Minibinder replacements against the chaperone NapD

The target was the chaperone NapD.

Target sequence: MSEAATARAGTPYHSSSAVVATMPDSTEAVMATLREMENVEIHGHGGGKIVVVIEGKSTGALGECLTQISLLDGVISANMVFEHVEMEEEGQEP

Starting binder sequence: SMQALVEAMLADLREMEREAEERGASRRELGLIRGQIRVAERLLRRFEEGDPRVGQPASNFMLFYYKFSKRLGRMSEVARRVHAYLNN

Folding the sequences together gives this model.
Amino acid sequence: MSEAATARAGTPYHSSSAVVATMPDSTEAVMATLREMENVEIHGHGGGKIVVVIEGKSTGALGECLTQISLLDGVISANMVFEHVEMEEEGQEP
Amino acid sequence: SMQALVEAMLADLREMEREAEERGASRRELGLIRGQIRVAERLLRRFEEGDPRVGQPASNFMLFYYKFSKRLGRMSEVARRVHAYLNN
């Protein structure tokens, strides 16, 4: 069992969906900041809410990303809706 | 009621999963559908237990479900009911 094969086989794929609530005047500025984050995808917005999908290597990484988003200027809260975990072998097999 | 709507959403998500499997949807798409199924099941258990804090998580779930359905171009009757609920 090689080190390279072990590294690939053991890489989990985590995604999370979340709703980011913003101050009414801040939604566009927050979205501009979110677009700069490589692991965040905006799925829509309206009514002071931004719907996102976040990807990471662990539940902890997703939680840290949500915490960082919650601390952005103009963000009221960032709340996870769900998390999905897929092992890379299942989701990445050619 | 909110609980009844989440029940309808769960049924619609299970149909969405079957449809996606039949058309060979990506692992990513299937994962997002399956994640929603799991949160719907957890929310329904919280409703049944009388959890007073279920309203906000359920409302956030409804919003994601609606935007996800819209992004897929799959505007089911349940998705339309959810949209109407969120706008009232």
């Amino acid at each position: 069992m090689s080190e390279a094969a072990t590294a690939r086989a053991g890489t989990p794929y985590h995604s999370s969906s979340a709703v980011v609530a913003t101050m009414p005047d801040s939604t566009e500025a927050v979205m501009a900041t979110l677009r700069e984050m490589e692991n965040v995808e905006i799925h829509g917005h309206g009514g002071g809410k931004i719907v996102v999908v976040i990807e990471g290597k662990s539940t902890g990484a997703l939680g840290e990303c949500l915490t960082q988003i919650s601390l952005l200027d103009g963000v009221i809260s960032a709340n996870m809706v769900f998390e999905h975990v897929e092992m890379e072998e299942e989701g990445q097999e050619p | 009621s909110m609980q009844a709507l989440v029940e309808a959403m769960l049924a619609d998500l299970r149909e969405m999963e079957r449809e996606a499997e039949e058309r060979g949807a990506s692992r990513r798409e299937l994962g997002l559908i399956r994640g929603q199924i799991r949160v719907a099941e957890r929310l329904l258990r919280r409703f049944e237990e009388g959890d007073p804090r279920v309203g906000q998580p359920a409302s956030n779930f409804m919003l994601f479900y609606y935007k996800f359905s819209k992004r897929l171009g799959r505007m089911s009757e349940v998705a339309r009911r959810v949209h109407a609920y969120l706008n009232n």

All structures and outcomes were computed rather than measured, with changes in binding judged by how a structure prediction model scored each mutant's interface.

The first mutant combined R27S and R28Y in the binder and was far inferior by the score to the starting design, the initial reference. Both arginines sat in helix 2, where R27 had hydrogen-bonded to the backbone of target E90 and R28 had formed salt bridges with target E41 and E55. The mutant could not be placed reliably. Losing positive charge beside these acidic residues was a plausible cause.

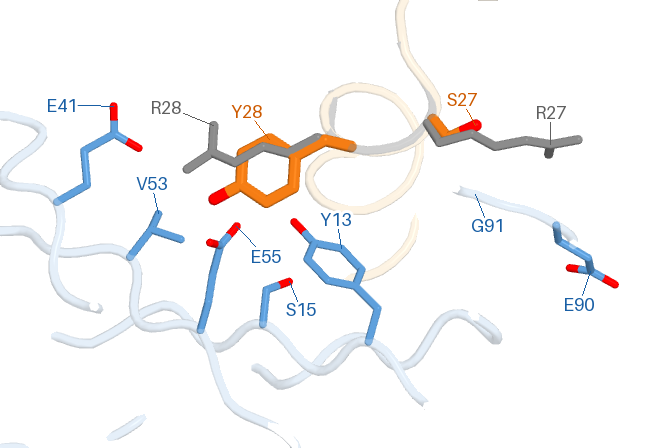
R27S and R28Y overlaid on the reference pose near target E41, E55 and E90, with old side chains gray, new ones orange and target residues blue. Each close-up shows one of several predicted models, with close polar atoms joined by dashes; only those that persist from model to model count as bonds in the text.

With L32M, V39K and N60D, predicted affinity was higher. M32 kept the leucine's packing against target V53 and F82. K39, also in helix 2, still touched target F82 and now reached V81, hydrogen-bonding to its backbone. In helix 3, D60 stayed against target V19 and added a salt bridge to K49, which neutral asparagine could not make. Binder R28 also gained a backbone hydrogen bond to target E86. The new polar contacts probably helped, though no replacement was tested alone. This mutant became the reference.

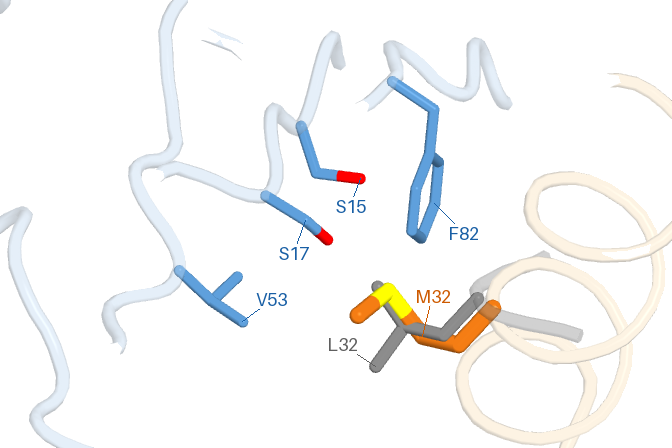
L32M beside target V53 and F82.

G35A with D60N was predicted to be strongly deleterious. Binder G35 had only grazed target F82, while D60 had paired with target K49. No dependable binding geometry emerged, so the cause could have been the lost charge, the added methyl group or both.

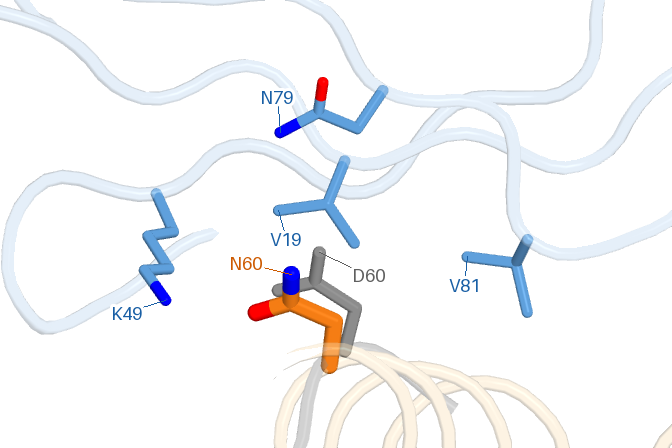
D60N overlaid on the reference pose near target V19 and K49.

The predicted effect of R27Q and R38E was strongly negative. Binder R27 had made marginal contact with target E86 and M87, and R38 had hydrogen-bonded to target H84. The mutant's placement was uncertain. Removing two positive charges and adding a negative one may have suited this acidic stretch of the target poorly.

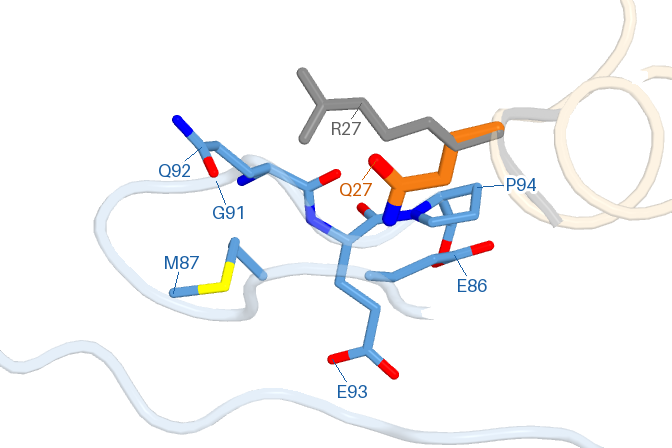
R27Q superimposed on the reference near target E86 and M87.

S26W, Q36W and R71D together gave much lower predicted affinity. Binder S26, in a loop, had lacked a steady contact, and Q36 had rested against target F82. R71 in helix 3 had formed a salt bridge with target E41, bonded to the I42 backbone and touched H43. An aspartate there might repel E41, and tryptophan might crowd F82, but there was no trustworthy complex in which to check either idea.

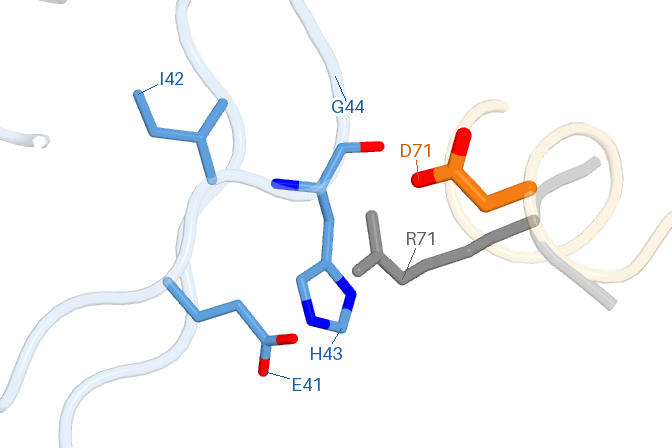
R71D overlaid on the reference pose near target E41, I42 and H43.

The mutant carrying D60S and K67Q was far inferior by the score. S60 still touched target V19 but lost the salt bridge to K49. Q67 in helix 3 stayed against target G44 and V51, but gave up the lysine's packing and backbone hydrogen bond with H45. Binder R28 lost its bond to target E86, while R27 moved against that residue. Weaker anchoring at two points on helix 3 probably accounted for the decline.

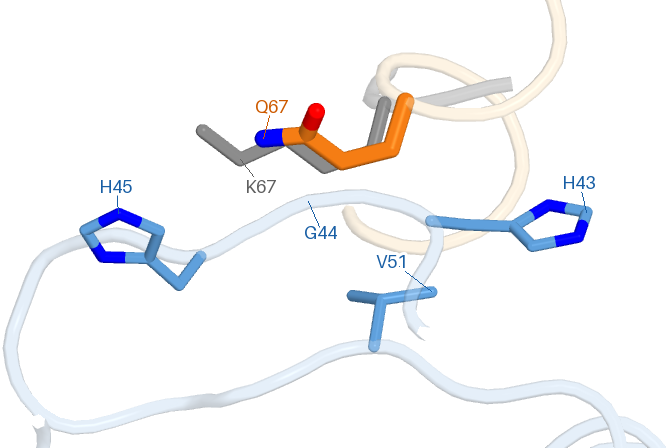
K67Q beside target G44, H45 and V51.

R38S paired with D60S had a large negative predicted effect. The replacements removed the side chains that had bonded to target H84 and K49, and the binder was no longer docked with confidence. Serine, short and uncharged, was probably unable to supply either link.

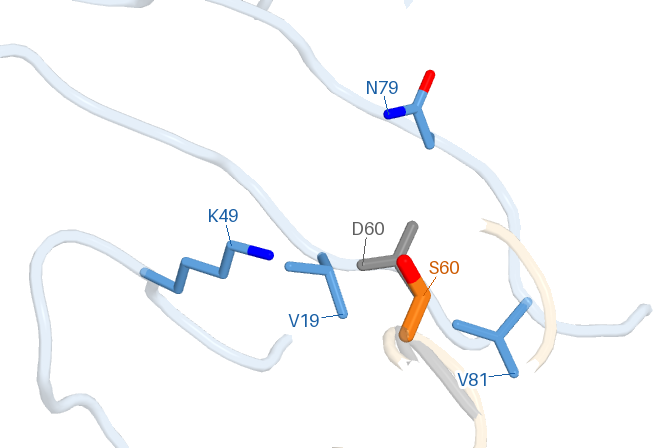
D60S superimposed on the reference near target V19 and K49.

For M32Y with Q36I, predicted affinity was much lower. Binder M32 and Q36, one helical turn apart, had both leaned on target F82, with M32 also reaching V53. A rigid ring and a branched side chain may have fitted this shared surface less well than the flexible originals, although the new contacts could not be established.

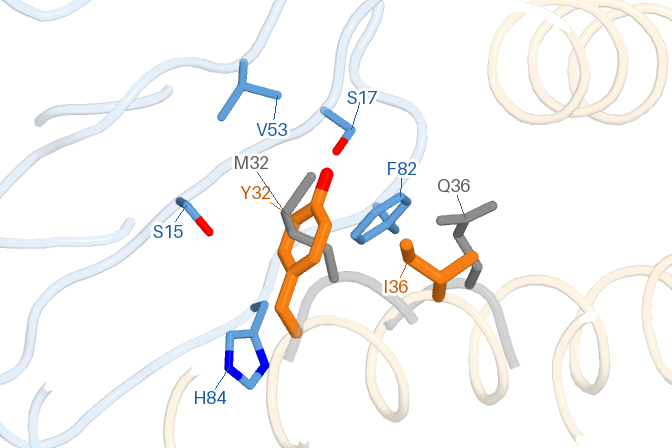
M32Y and Q36I overlaid on the reference pose near target V53 and F82.

R27K, D60P and F64K were jointly predicted to be highly deleterious. Binder R27 had been peripheral, but F64 had covered target S17, V51, V53, V81 and F82, a largely hydrophobic face of the strands. Lysine would bring a charge onto that face, while proline at binder position 60 would remove the salt bridge and could distort helix 3. The mutant had no reliable placement.

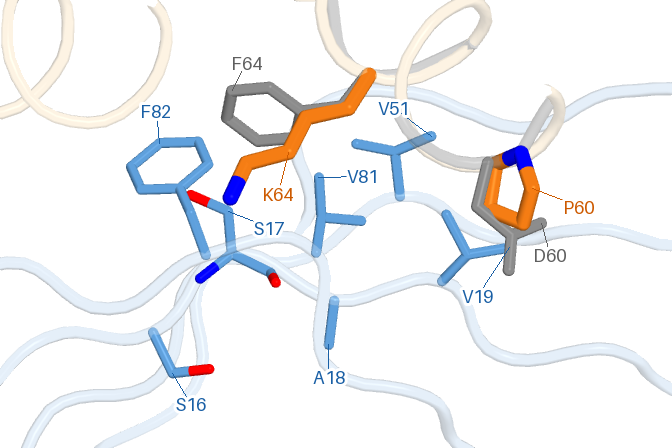
F64K and D60P superimposed on the reference near target S17, V19, V51 and F82.

R28K with G31D was markedly inferior by the score. Binder R28 had bridged target E41 and E55, and G31 had lightly brushed target H84. Lysine keeps the charge but lacks arginine's broad hydrogen-bonding group, and aspartate adds bulk and negative charge near an acidic region. With the binding geometry unresolved, both remained possible explanations.

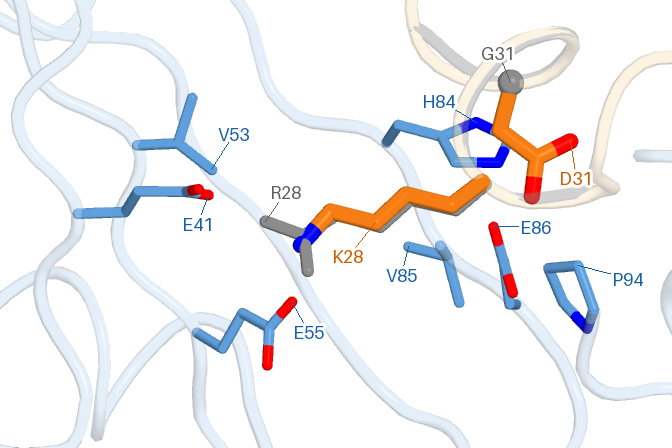
R28K and G31D overlaid on the reference pose near target E41, E55 and H84.

Combining R28D, Q36Y and D60L made predicted affinity far lower. The replacements removed the binder's salt-bridge partners for target E41, E55 and K49, and enlarged the side chain next to target F82. No convincing complex was obtained, and repulsion between D28 and the target glutamates may have contributed.

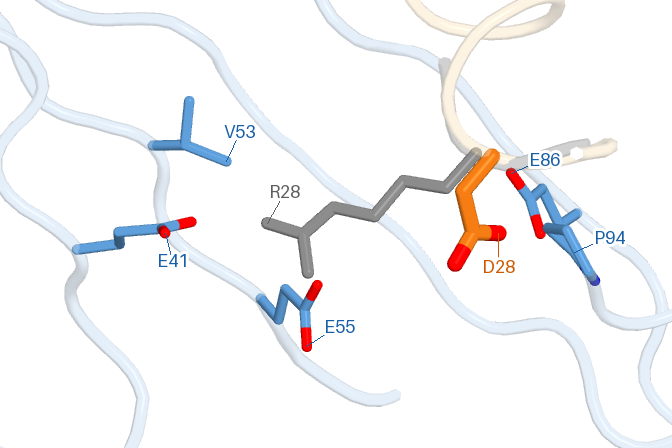
R28D superimposed on the reference near target E41, E55 and E86.

Q56E and K67F together were predicted to be beneficial. Binder Q56 had only skimmed target K49, and E56 made no steady contact. F67 kept the packing against target G44, H45 and V51 and extended it to H43, while losing the hydrogen bond to the H45 backbone. Binder R27 settled against target E86, and binder R71 lost its bond to the target I42 backbone. The ring's broader packing seemed the likelier source of the gain, though it was not isolated. Both replacements were carried into the new reference.

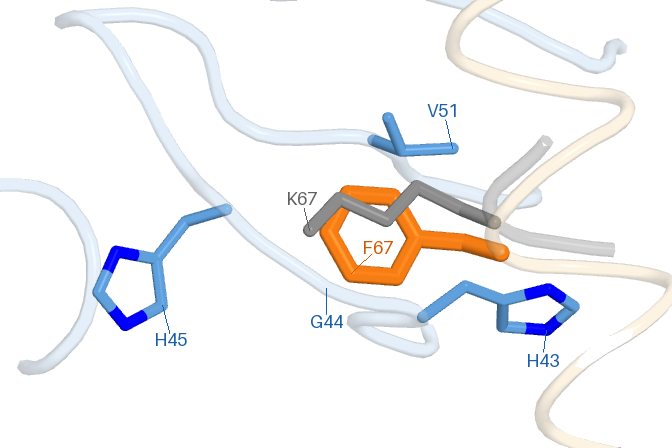
K67F beside target H43, G44, H45 and V51.

The R27L, D60H and F61A mutant was inferior by the score. H60 touched target V19 and N79 but made no salt bridge to K49. A61 retained little of the phenylalanine's contact with target V81, and L27 only grazed target H84 and E86. The added contact with N79 apparently did not offset these losses.

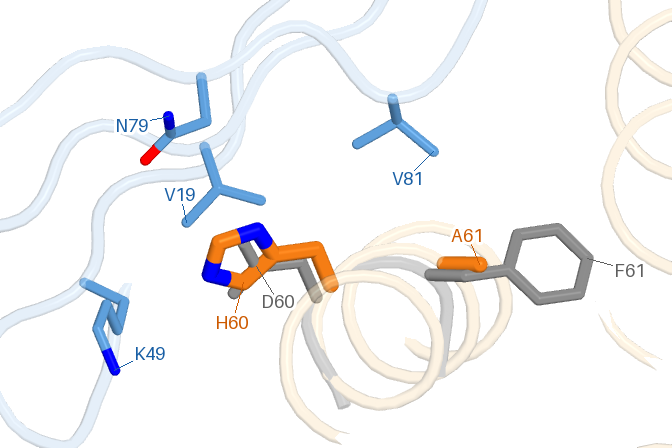
D60H and F61A beside target V19, K49, N79 and V81.

For D60N with R71S, the predicted effect was strongly negative. N60 remained against target V19 without pairing with K49, and S71 lost the arginine's contact with target H43. Since asparagine is close to aspartate in shape, any cost at binder position 60 probably came from charge, though its share could not be separated from that of R71S.

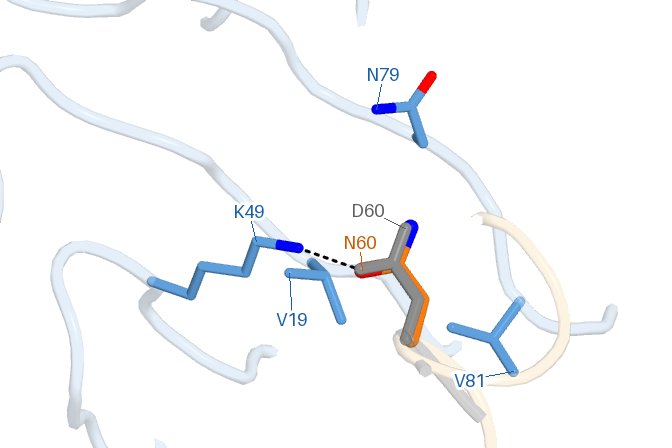
D60N beside target V19 and K49.

R27M with R42K was predicted to be about neutral, and the reference was retained. M27 exchanged the arginine's packing against target E86 for glancing contacts with H84, E86 and Q92. Binder R42 had scarcely reached target F82, and K42 had no steady partner. Neither arginine appeared essential in this background.

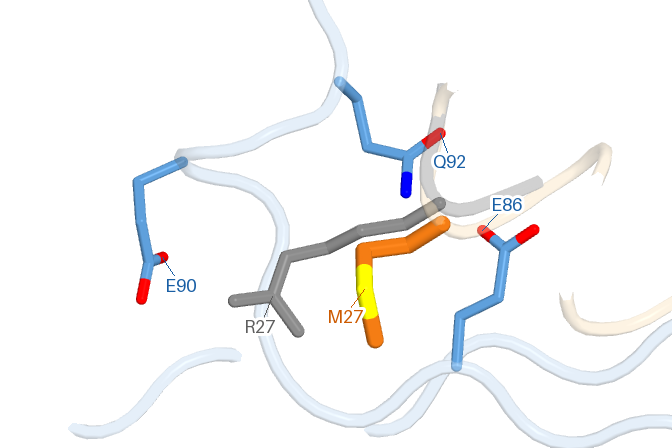
R27M beside target E86, E90 and Q92.

R38P and F64R gave much lower predicted affinity. Binder R38 had made only faint contact with target E83 in this reference, but proline could disrupt helix 2. R64, like the earlier lysine, would put a charge where phenylalanine had covered target V51, V53 and F82. The mutant's position was too uncertain to distinguish these effects.

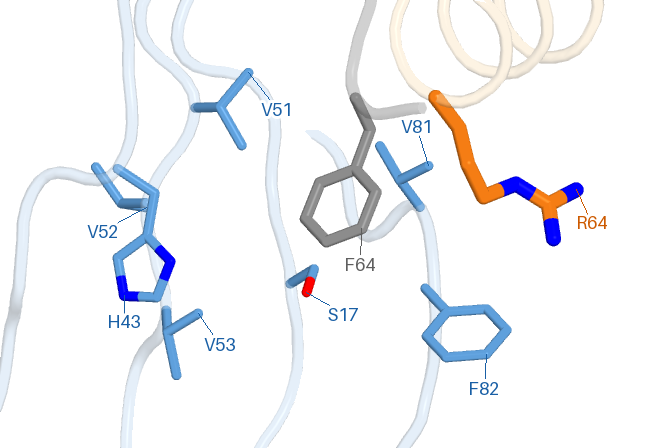
F64R with target S17, V51, V53 and F82.

G31Q, Q36W and K39F produced a mutant far inferior by the score. Phenylalanine could not reproduce the hydrogen bond from binder K39 to the target V81 backbone, and the other replacements added bulk facing target H84 and F82. Crowding along helix 2 was plausible, but no reliable complex was available to show it.

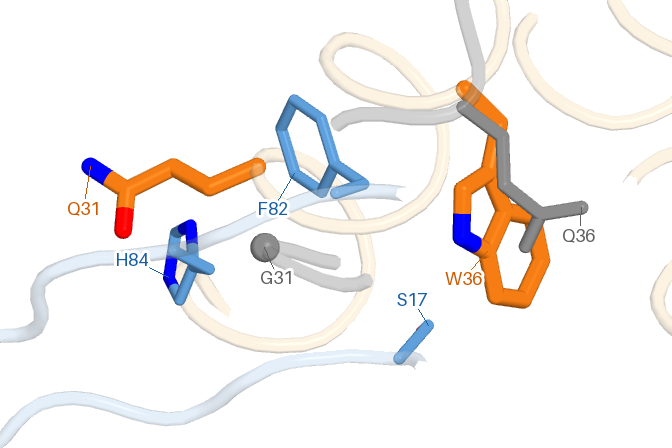
G31Q and Q36W with target S17, F82 and H84.

With G35A and R53G, predicted affinity was essentially unchanged, and neither replacement was kept. A35 packed against target F82 more fully than glycine had, while binder position 53, in a loop, had no steady contact before or after. This tolerance of alanine pointed toward D60N as the problem in the earlier G35A mutant, although the backgrounds differed.

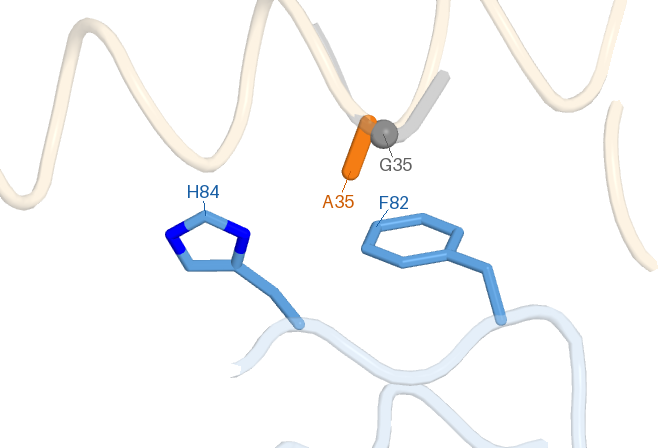
G35A beside target F82 and H84.

L63W, F67H and R71V were predicted to be strongly deleterious. W63 touched target G46, G47 and K49 but lost the leucine's contact with V51. H67 kept target G44, H45 and V51 but no longer reached H43, which binder V71 still touched. Poorer hydrophobic coverage of the strands may have outweighed the tryptophan's new contacts.

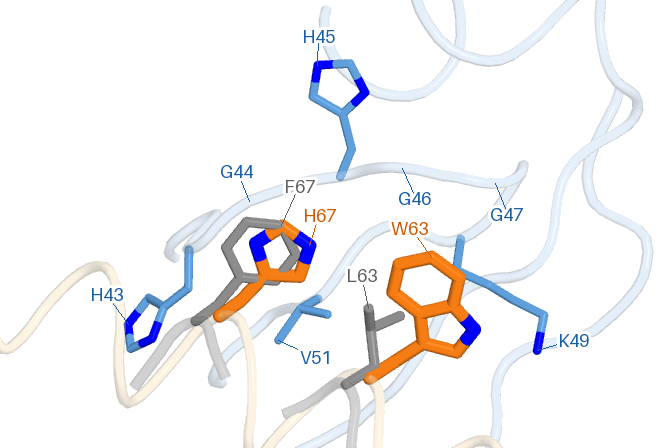
F67H and L63W beside target H43, G44, H45, G46, G47, K49 and V51.

The best design overall carried L32M, V39K, Q56E, N60D and K67F. It was far superior to the starting design by the score, and its interface was predicted with confidence.

Final binder sequence: SMQALVEAMLADLREMEREAEERGASRRELGMIRGQIRKAERLLRRFEEGDPRVGEPASDFMLFYYFFSKRLGRMSEVARRVHAYLNN

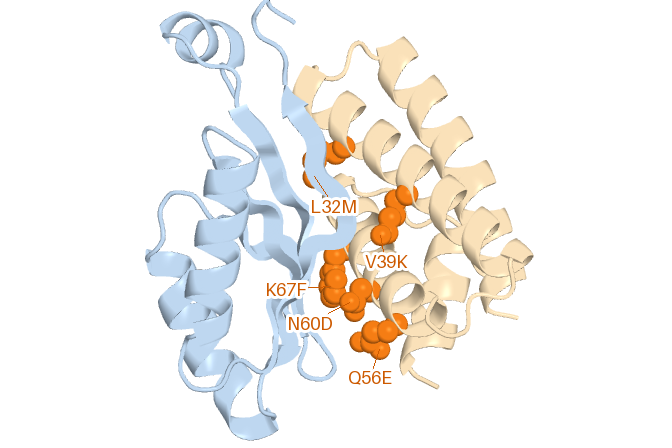
The final complex, with the target pale blue, the binder pale orange and side chains that differ from the start as orange spheres.

Against NapD, the predictions favored hydrophobic packing across the target's strands, with polar anchors around it. Binder F64 covered target V51, V53 and F82, supported by a flexible nonpolar M32, an aromatic F61 against target V81 and an aliphatic L63 against target V51. A phenyl ring at binder position 67 extended the packing over target H43 to H45. The favored anchors were an aspartate at 60 for target K49, a lysine at 39 for the target V81 backbone and an arginine at 28 for target E41 and E55, with binder R71 kept beside target H43.

The predictions disfavored charge at binder position 64, loss of the acid at 60, bulky or branched substitutes for Q36, larger residues at 31, prolines in the contacting helices and acidic residues facing the target's glutamates. Binder positions 27, 35, 42 and 53 tolerated some change. Because every mutant combined replacements, these preferences were better supported as a pattern than for any single residue.